The site on this target, a DUF2017 family protein from an Actinomycetota bacterium, poses a mixed chemical problem. Its helices present greasy side chains among polar ones, and a neighbouring loop carries a run of acidic residues. A binder has to cover nonpolar surface without stripping water from polar groups that then find no new partner.

Target sequence: MRRRRQSGPIESNDDGTYTLNLGEYEKEVLTSFTDQLKQLITGDADDPRVRRLFPVAYAQDEEANNEYQRFMREELVASRVAAIDQVTGFLSGHDPITAAELSGLMMTINGLRLVMGTLLDVTDDGAEPEFDDEDDPLAAQWQLYGWLGWFLEWIVDAQASD

The starting binder is a nanobody: QVQLVESGGGLVQAGDSLRLSCAASGRTFSPLYLGWFRQAPGKERERVASINLFRRRIDYADSVKGRFTISRDNAKRTLYLQMNTLKPEDTAVYYCAALLALLGAYWGQGTQVTVSS

The predicted pose of the binder on its target:
Amino acid sequence: MRRRRQSGPIESNDDGTYTLNLGEYEKEVLTSFTDQLKQLITGDADDPRVRRLFPVAYAQDEEANNEYQRFMREELVASRVAAIDQVTGFLSGHDPITAAELSGLMMTINGLRLVMGTLLDVTDDGAEPEFDDEDDPLAAQWQLYGWLGWFLEWIVDAQASD
Amino acid sequence: QVQLVESGGGLVQAGDSLRLSCAASGRTFSPLYLGWFRQAPGKERERVASINLFRRRIDYADSVKGRFTISRDNAKRTLYLQMNTLKPEDTAVYYCAALLALLGAYWGQGTQVTVSS
Repeated sequence: MRRRRQSGPIESNDDGTYTLNLGEYEKEVLTSFTDQLKQLITGDADDPRVRRLFPVAYAQDEEANNEYQRFMREELVASRVAAIDQVTGFLSGHDPITAAELSGLMMTINGLRLVMGTLLDVTDDGAEPEFDDEDDPLAAQWQLYGWLGWFLEWIVDAQASD
Repeated sequence: QVQLVESGGGLVQAGDSLRLSCAASGRTFSPLYLGWFRQAPGKERERVASINLFRRRIDYADSVKGRFTISRDNAKRTLYLQMNTLKPEDTAVYYCAALLALLGAYWGQGTQVTVSS
């Protein structure tokens, strides 16, 4: 008897690949977000929006942290750009993705959430504020942030694979 | 680099209709939020109509409900505002706006709508 899988944006396939169950709008939105992320991480190193992507290695020694950032940042940026380019590639298609591609997607979604967390000033409790005006543009950003968190949980669950 | 350009404004008589267009340029244009705003002389800019694209929700200011219709053509990357039964109180510069998730808000230069009595 075939086990019924829970409906969601990621499905594990029998051959070890994964199927993305995303609509055309969601793919277009993610493609735009991954391009925006790429622009930010390859741009101004001092952009505050990307600070959570490059966490402080030496919080109490600014000179040591600056040395770490100079030495390691190029490699970290290259790794994220490679993952983003891979994600942009497979979002434009309909083929199942590999485990390595899923890991790149996870890294990219996490990066989007870290940037959005900075923009929305998200604290550890992560609670979405209540809005008096449902049409407030800030509500749209919080809704996206929540959707990315939900999507990330599905990716992590798929990687854990029961 | 996203750019928004409005067109379709002009001078009309009360009761007339106008259709405003807002053309977006750029390689990736998938905003979370699109809107039409207006600013009359001596007043603050106010929201006229909006689309929350993530929730697929359209909303209108009370003063324009039933007279104005926002719509978009995603293939042409164009936002529209159909304005019917225009009143002198609708006289303003009309702006389109888009909110991108990470890059922030973008505004057009505006188009003047003048409604004479």

Numbering runs sequentially along each chain, without an antibody scheme. Every structure and every effect on binding described here is predicted by computation, not measured. Each candidate makes one swap in the working design, the best binder so far, and is compared with it.

## Candidate 1: position 30

Swapping S to I at position 30, in CDR1, gives a better predicted binder. The serine only grazes the target, whereas isoleucine rests against the target's E28, V29 and S32, and its backbone hydrogen-bonds to S32. A branched hydrocarbon plausibly covers this helix face better. Nearby, binder F29 gains contact with target D35 and Q36, though binder T28 leaves target S32. I30 enters the working design.

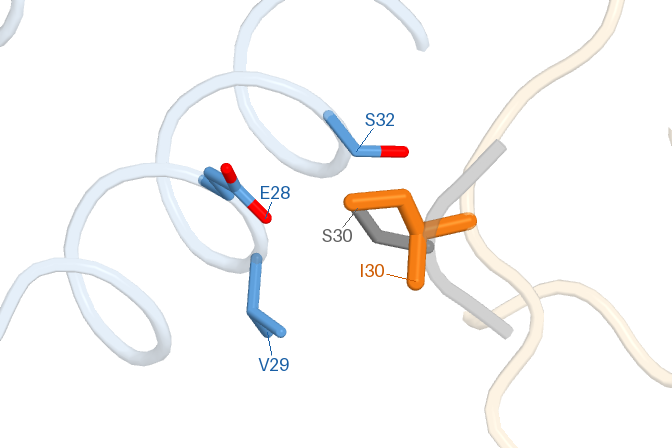
S to I at position 30 beside target E28, V29 and S32, with the old side chain gray, the new one orange and target residues blue. Throughout, dashed lines are the polar contacts of just the one model drawn; only those that persist from model to model count as bonds in the text.

## Candidate 2: position 103

With L to R at position 103, in CDR3, computed binding goes down sharply. The leucine lies against target Q36 and L40, with backbone hydrogen bonds to Q36 and R49. The arginine version yields no reliable bound structure, so its contacts cannot be read. Losing a nonpolar partner for L40 is a likely cost, and positive charge near R49 may add to it.

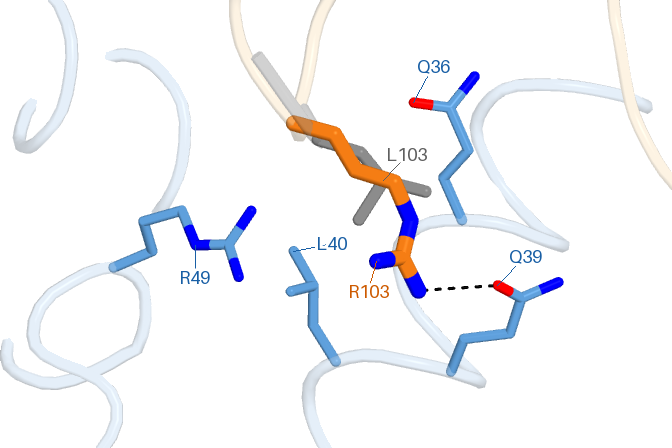
L to R at position 103, with target Q36, Q39, L40 and R49.

## Candidate 3: position 29

The swap of F to S at position 29, in CDR1, leaves predicted binding about level. Serine gives up the ring's packing on target D35 and Q36, while binder R27 picks up contact with target Q39. Either the ring adds little on this polar patch or the new contact compensates. F29 stays.

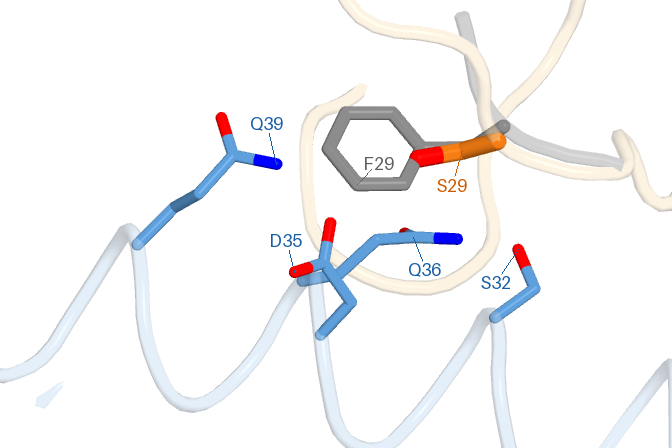
F to S at position 29, with target S32, D35, Q36 and Q39.

## Candidate 4: position 102

Changing L to W at position 102, in CDR3, makes a far poorer predicted binder. The leucine nestles beside target Q36 in a pocket formed by L37, L40, L112, V115 and M116. With tryptophan, the binder cannot be placed with confidence. Both residues are hydrophobic, so the likely trouble is fitting a broad, rigid ring where leucine sits.

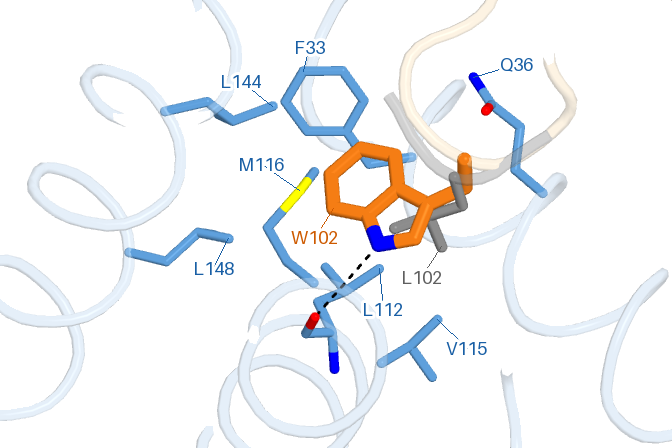
L to W at position 102, with target F33, Q36, L112, V115, M116, L144 and L148.

## Candidate 5: position 103

L to Q at position 103 comes out far behind in the prediction. Glutamine merely brushes target Q36 and R49, losing the leucine's backbone hydrogen bonds and its contact with L40. Next door, binder L102 loses touch with target L112. Glutamine is neutral, so charge alone cannot explain this position's sensitivity; the missing nonpolar packing is the likelier common cause.

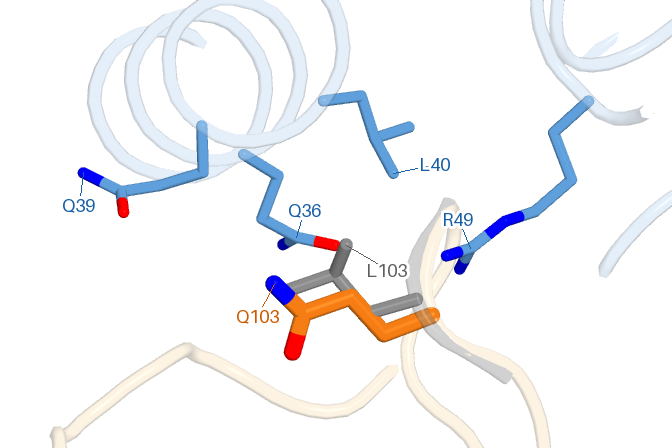
L to Q at position 103, with target Q36, Q39, L40 and R49.

## Candidate 6: position 52

Computed binding hardly moves with N to D at position 52, in CDR2. In this working design the asparagine only skims target E134, A140 and Q143, and aspartate only skims A140. Binder R55 gains a hydrogen bond to the backbone of target E134. Such loose contact may be why the added charge is tolerated. N52 remains.

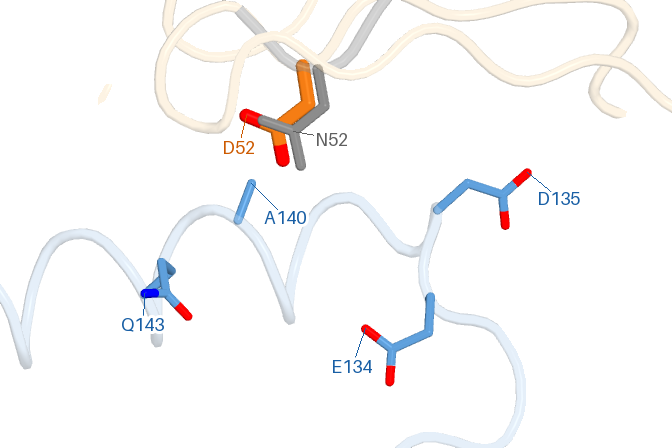
N to D at position 52, with target E134, D135, A140 and Q143.

## Candidate 7: position 29

F to Y at position 29 is predicted to improve binding. The ring still lies on target D35 and Q36, and the residue now also hydrogen-bonds to target Q39. Tyrosine differs from phenylalanine only by a hydroxyl, so the gain probably comes from reaching a polar partner while keeping the packing. Y29 joins I30 in the working design.

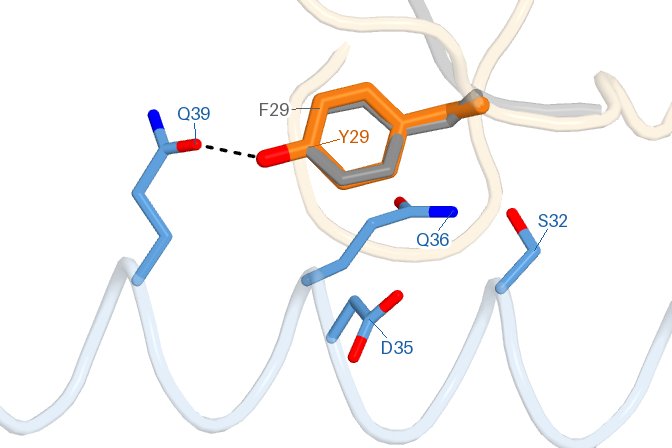
F to Y at position 29, with target S32, D35, Q36 and Q39.

## Candidate 8: position 103

Swapping L to N at position 103 is predicted to impair binding severely. The leucine packs against target Q36 and L40, while the asparagine version has no trustworthy placement on the target. Asparagine is close to leucine in size and branching, which points to polarity, more than bulk, as the problem.

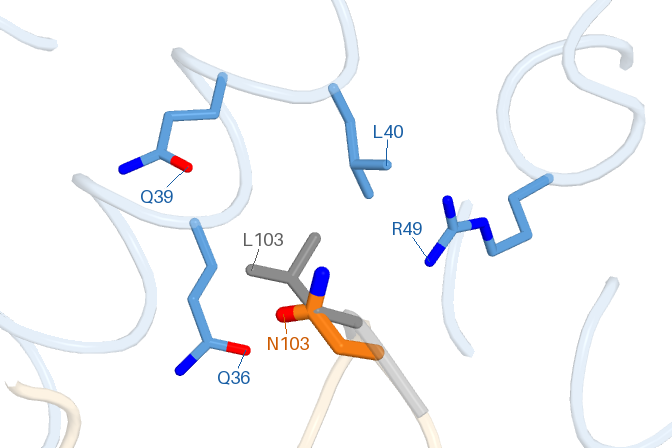
L to N at position 103, with target Q36, Q39, L40 and R49.

## Candidate 9: position 29

With Y to D at position 29, the candidate comes out behind in the prediction. Aspartate keeps contact with target Q36 and hydrogen-bonds to S32, but loses the D35 packing and the bond to Q39, which binder R27 takes over. These replacements apparently do not match the tyrosine, and a carboxylate near target D35 may also be unwelcome.

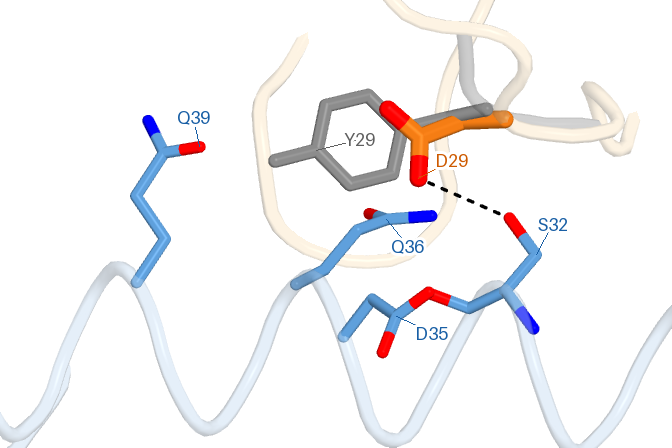
Y to D at position 29, with target S32, D35, Q36 and Q39.

## Candidate 10: position 33

Y to V at position 33, in CDR1, makes little difference to predicted binding. The tyrosine leans on target P137, while valine scarcely reaches target A140. Aromatic rings often pair well with proline, but this pairing seems dispensable. The working design keeps Y33.

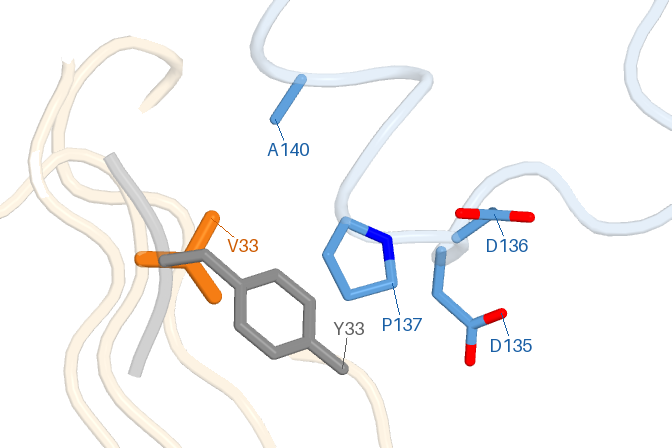
Y to V at position 33, with target D135, D136, P137 and A140.

## Candidate 11: position 100

The prediction is essentially unchanged by L to F at position 100, in CDR3. Both side chains only graze target Q36, so the larger ring finds little to cover. Elsewhere, binder R47 gains a salt bridge to target D133 while binder F54 and R55 leave target Q143, without a clear net effect. L100 stays.

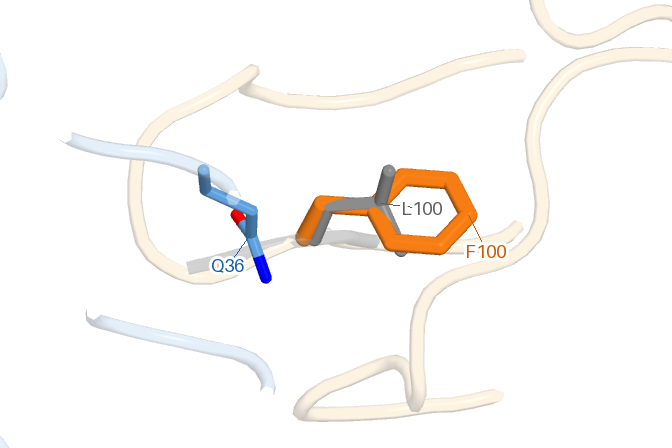
L to F at position 100, with target Q36.

## Candidate 12: position 104

G to S at position 104, in CDR3, yields a much poorer predicted binder. Each residue makes only glancing contact with target R49, and the shifts elsewhere are modest, so contacts do not explain the drop. Glycine permits backbone angles that other residues resist, and the loop may need that freedom to present binder L102 and L103.

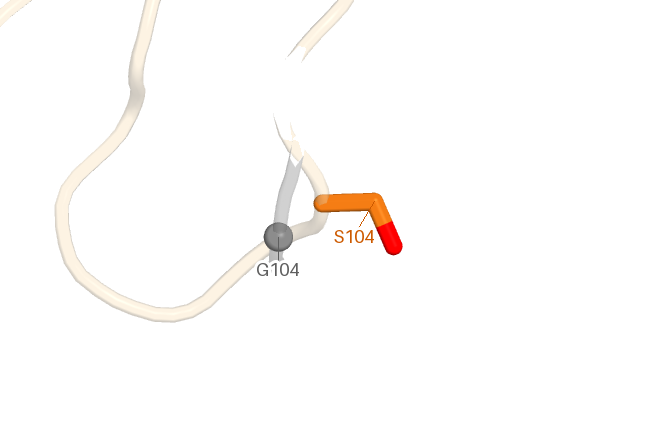
G to S at position 104, with no target residue close enough to be drawn.

## Candidate 13: position 53

The swap of L to V at position 53, in CDR2, comes out ahead in the prediction. Its own contact, a backbone hydrogen bond to target Y25, is unchanged. However, binder F54 leaves target Q143 and gains the nonpolar V29 and F33, while binder L32 loses target F33. Binder R47 also gains a salt bridge to target D133. The smaller valine may act indirectly, letting the neighbouring ring settle on greasier surface. V53 is carried forward with Y29 and I30.

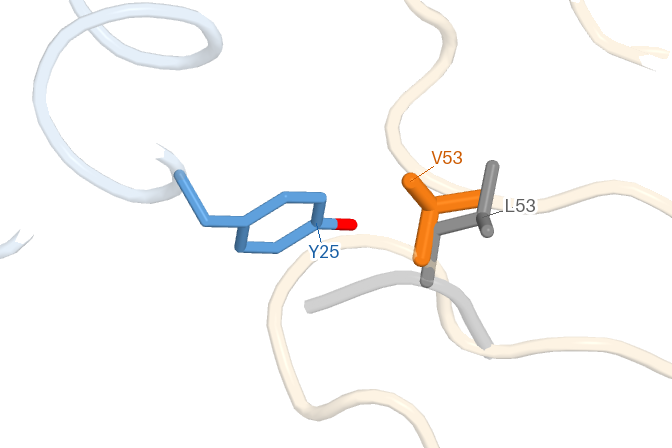
L to V at position 53, with target Y25.

## Candidate 14: position 29

Computed binding goes down with Y to D at position 29, now in the presence of V53. Aspartate retains only the packing on target Q36, giving up the D35 contact and the Q39 hydrogen bond. The same losses appear in candidate 9, strengthening the inference that the tyrosine's reach matters.

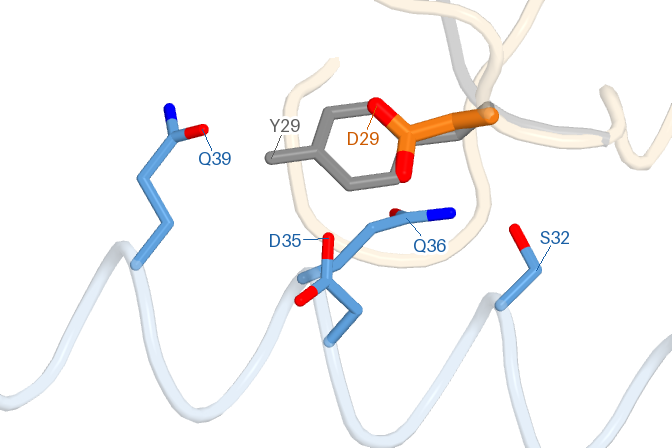
Y to D at position 29 in the V53 design, with target S32, D35, Q36 and Q39.

## Candidate 15: position 30

Changing I to G at position 30 is predicted to impair binding. The packing on target E28, V29 and S32 disappears, and the backbone hydrogen bond moves from S32 to Q36. Binder Y29 loses its contacts too, as binder T28 takes up target Q36 and Q39. Isoleucine therefore seems to help position the loop as well as cover the helix.

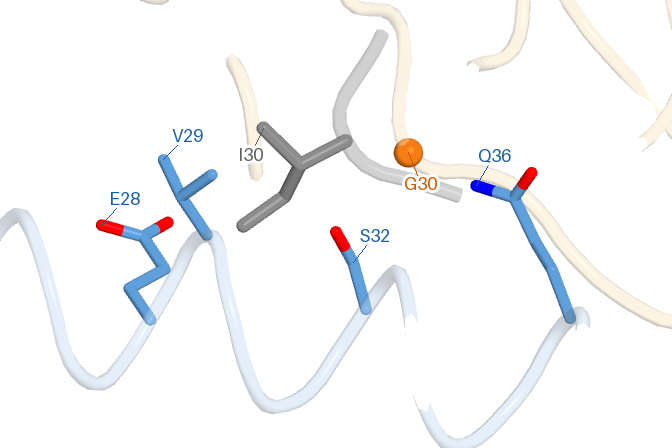
I to G at position 30, with target E28, V29, S32 and Q36.

## Candidate 16: position 30

I to Y at position 30 sends computed binding steeply down. Tyrosine keeps the backbone bond to target S32 and packs on Y25, E28 and V29, which looks reasonable locally. Yet binder F54 loses target F33, and binder R47 and R56 lose their salt bridges to target D133 and E26. The large ring may nudge the rest of the binder out of place.

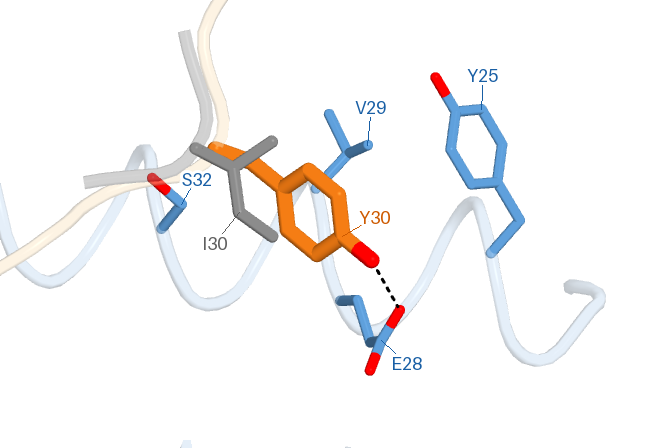
I to Y at position 30, with target Y25, E28, V29 and S32.

## Candidate 17: position 30

Swapping I to S at position 30 restores the starting residue and gives a poorer predicted binder. The backbone hydrogen bond to target S32 survives, but the packing on E28, V29 and S32 does not. This suggests that isoleucine's advantage lies in its side chain.

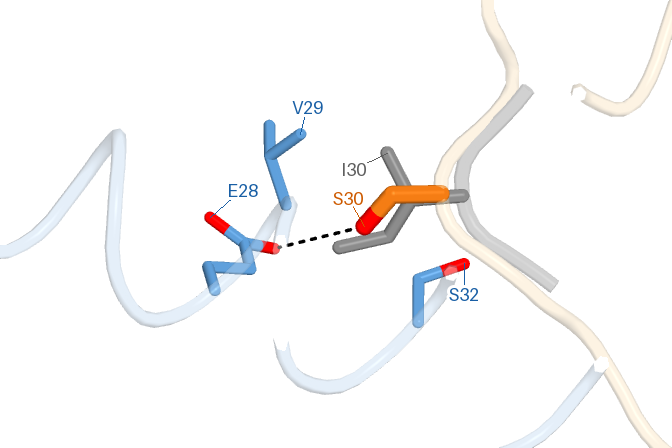
I to S at position 30, with target E28, V29 and S32.

## Candidate 18: position 102

L to E at position 102 falls far behind in the prediction. Glutamate abandons the leucine's pocket and only brushes target F33 and Q36. The whole binder shifts, and its Y29 loses target D35, Q36 and Q39. Burying a carboxylate among hydrocarbon side chains is costly, which probably explains the displacement.

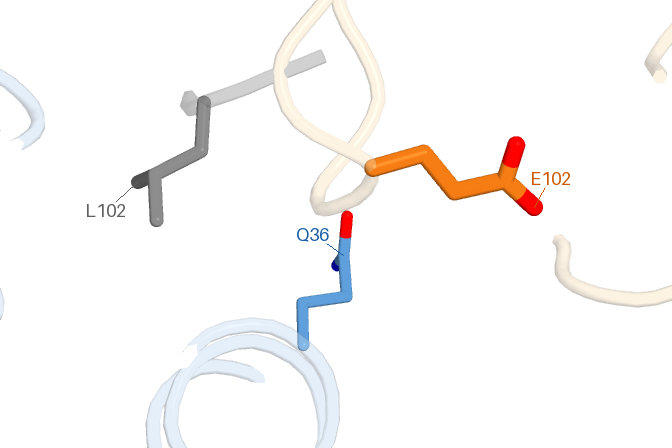
L to E at position 102, with target Q36 and the old binder overlaid on the new pose.

## The resulting design

The best design overall is candidate 13, combining F to Y at position 29, S to I at position 30 and L to V at position 53. It is a far better predicted binder than the start, although its modelled interface carries only moderate confidence.

Final sequence: QVQLVESGGGLVQAGDSLRLSCAASGRTYIPLYLGWFRQAPGKERERVASINVFRRRIDYADSVKGRFTISRDNAKRTLYLQMNTLKPEDTAVYYCAALLALLGAYWGQGTQVTVSS

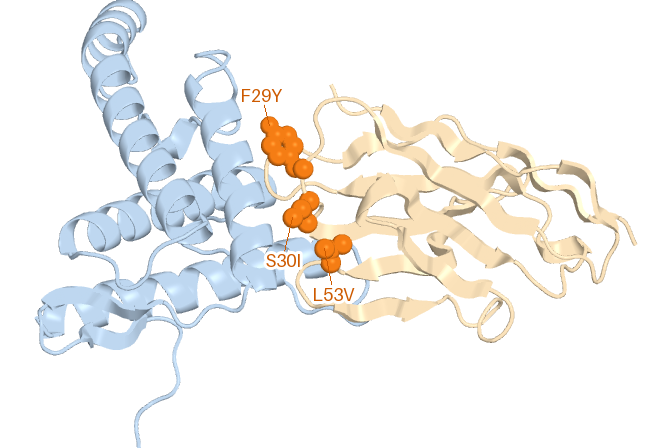
The whole final complex, with the target pale blue, the binder pale orange and side chains that differ from the start shown as orange spheres.

## What this target wants

Above all, the predictions favor keeping the binder's CDR3 run of L102, L103 and G104. Position 102 wants a leucine-sized hydrophobe for the pocket of target L37, L40, L112, V115 and M116. Position 103 wants nonpolar packing against target Q36 and L40, and position 104 prefers glycine to serine, possibly for loop shape.

In CDR1, they favor a medium, branched hydrophobe at position 30 over target V29, and tyrosine at position 29, which packs and reaches target Q39. In CDR2, they favor valine at position 53, with binder F54 lying on target V29, F33, L144 and W147. Binder R47, R56 and R57 pair with target D133, E26 and D135, respectively, but neither these arginines nor F54 are tested directly. Binder positions 33, 52 and 100 tolerate the one swap tried at each.

The predictions argue against polar or charged side chains at binder position 103, tryptophan or glutamate at 102, aspartate at 29, and either a very small residue or a bulky ring at 30.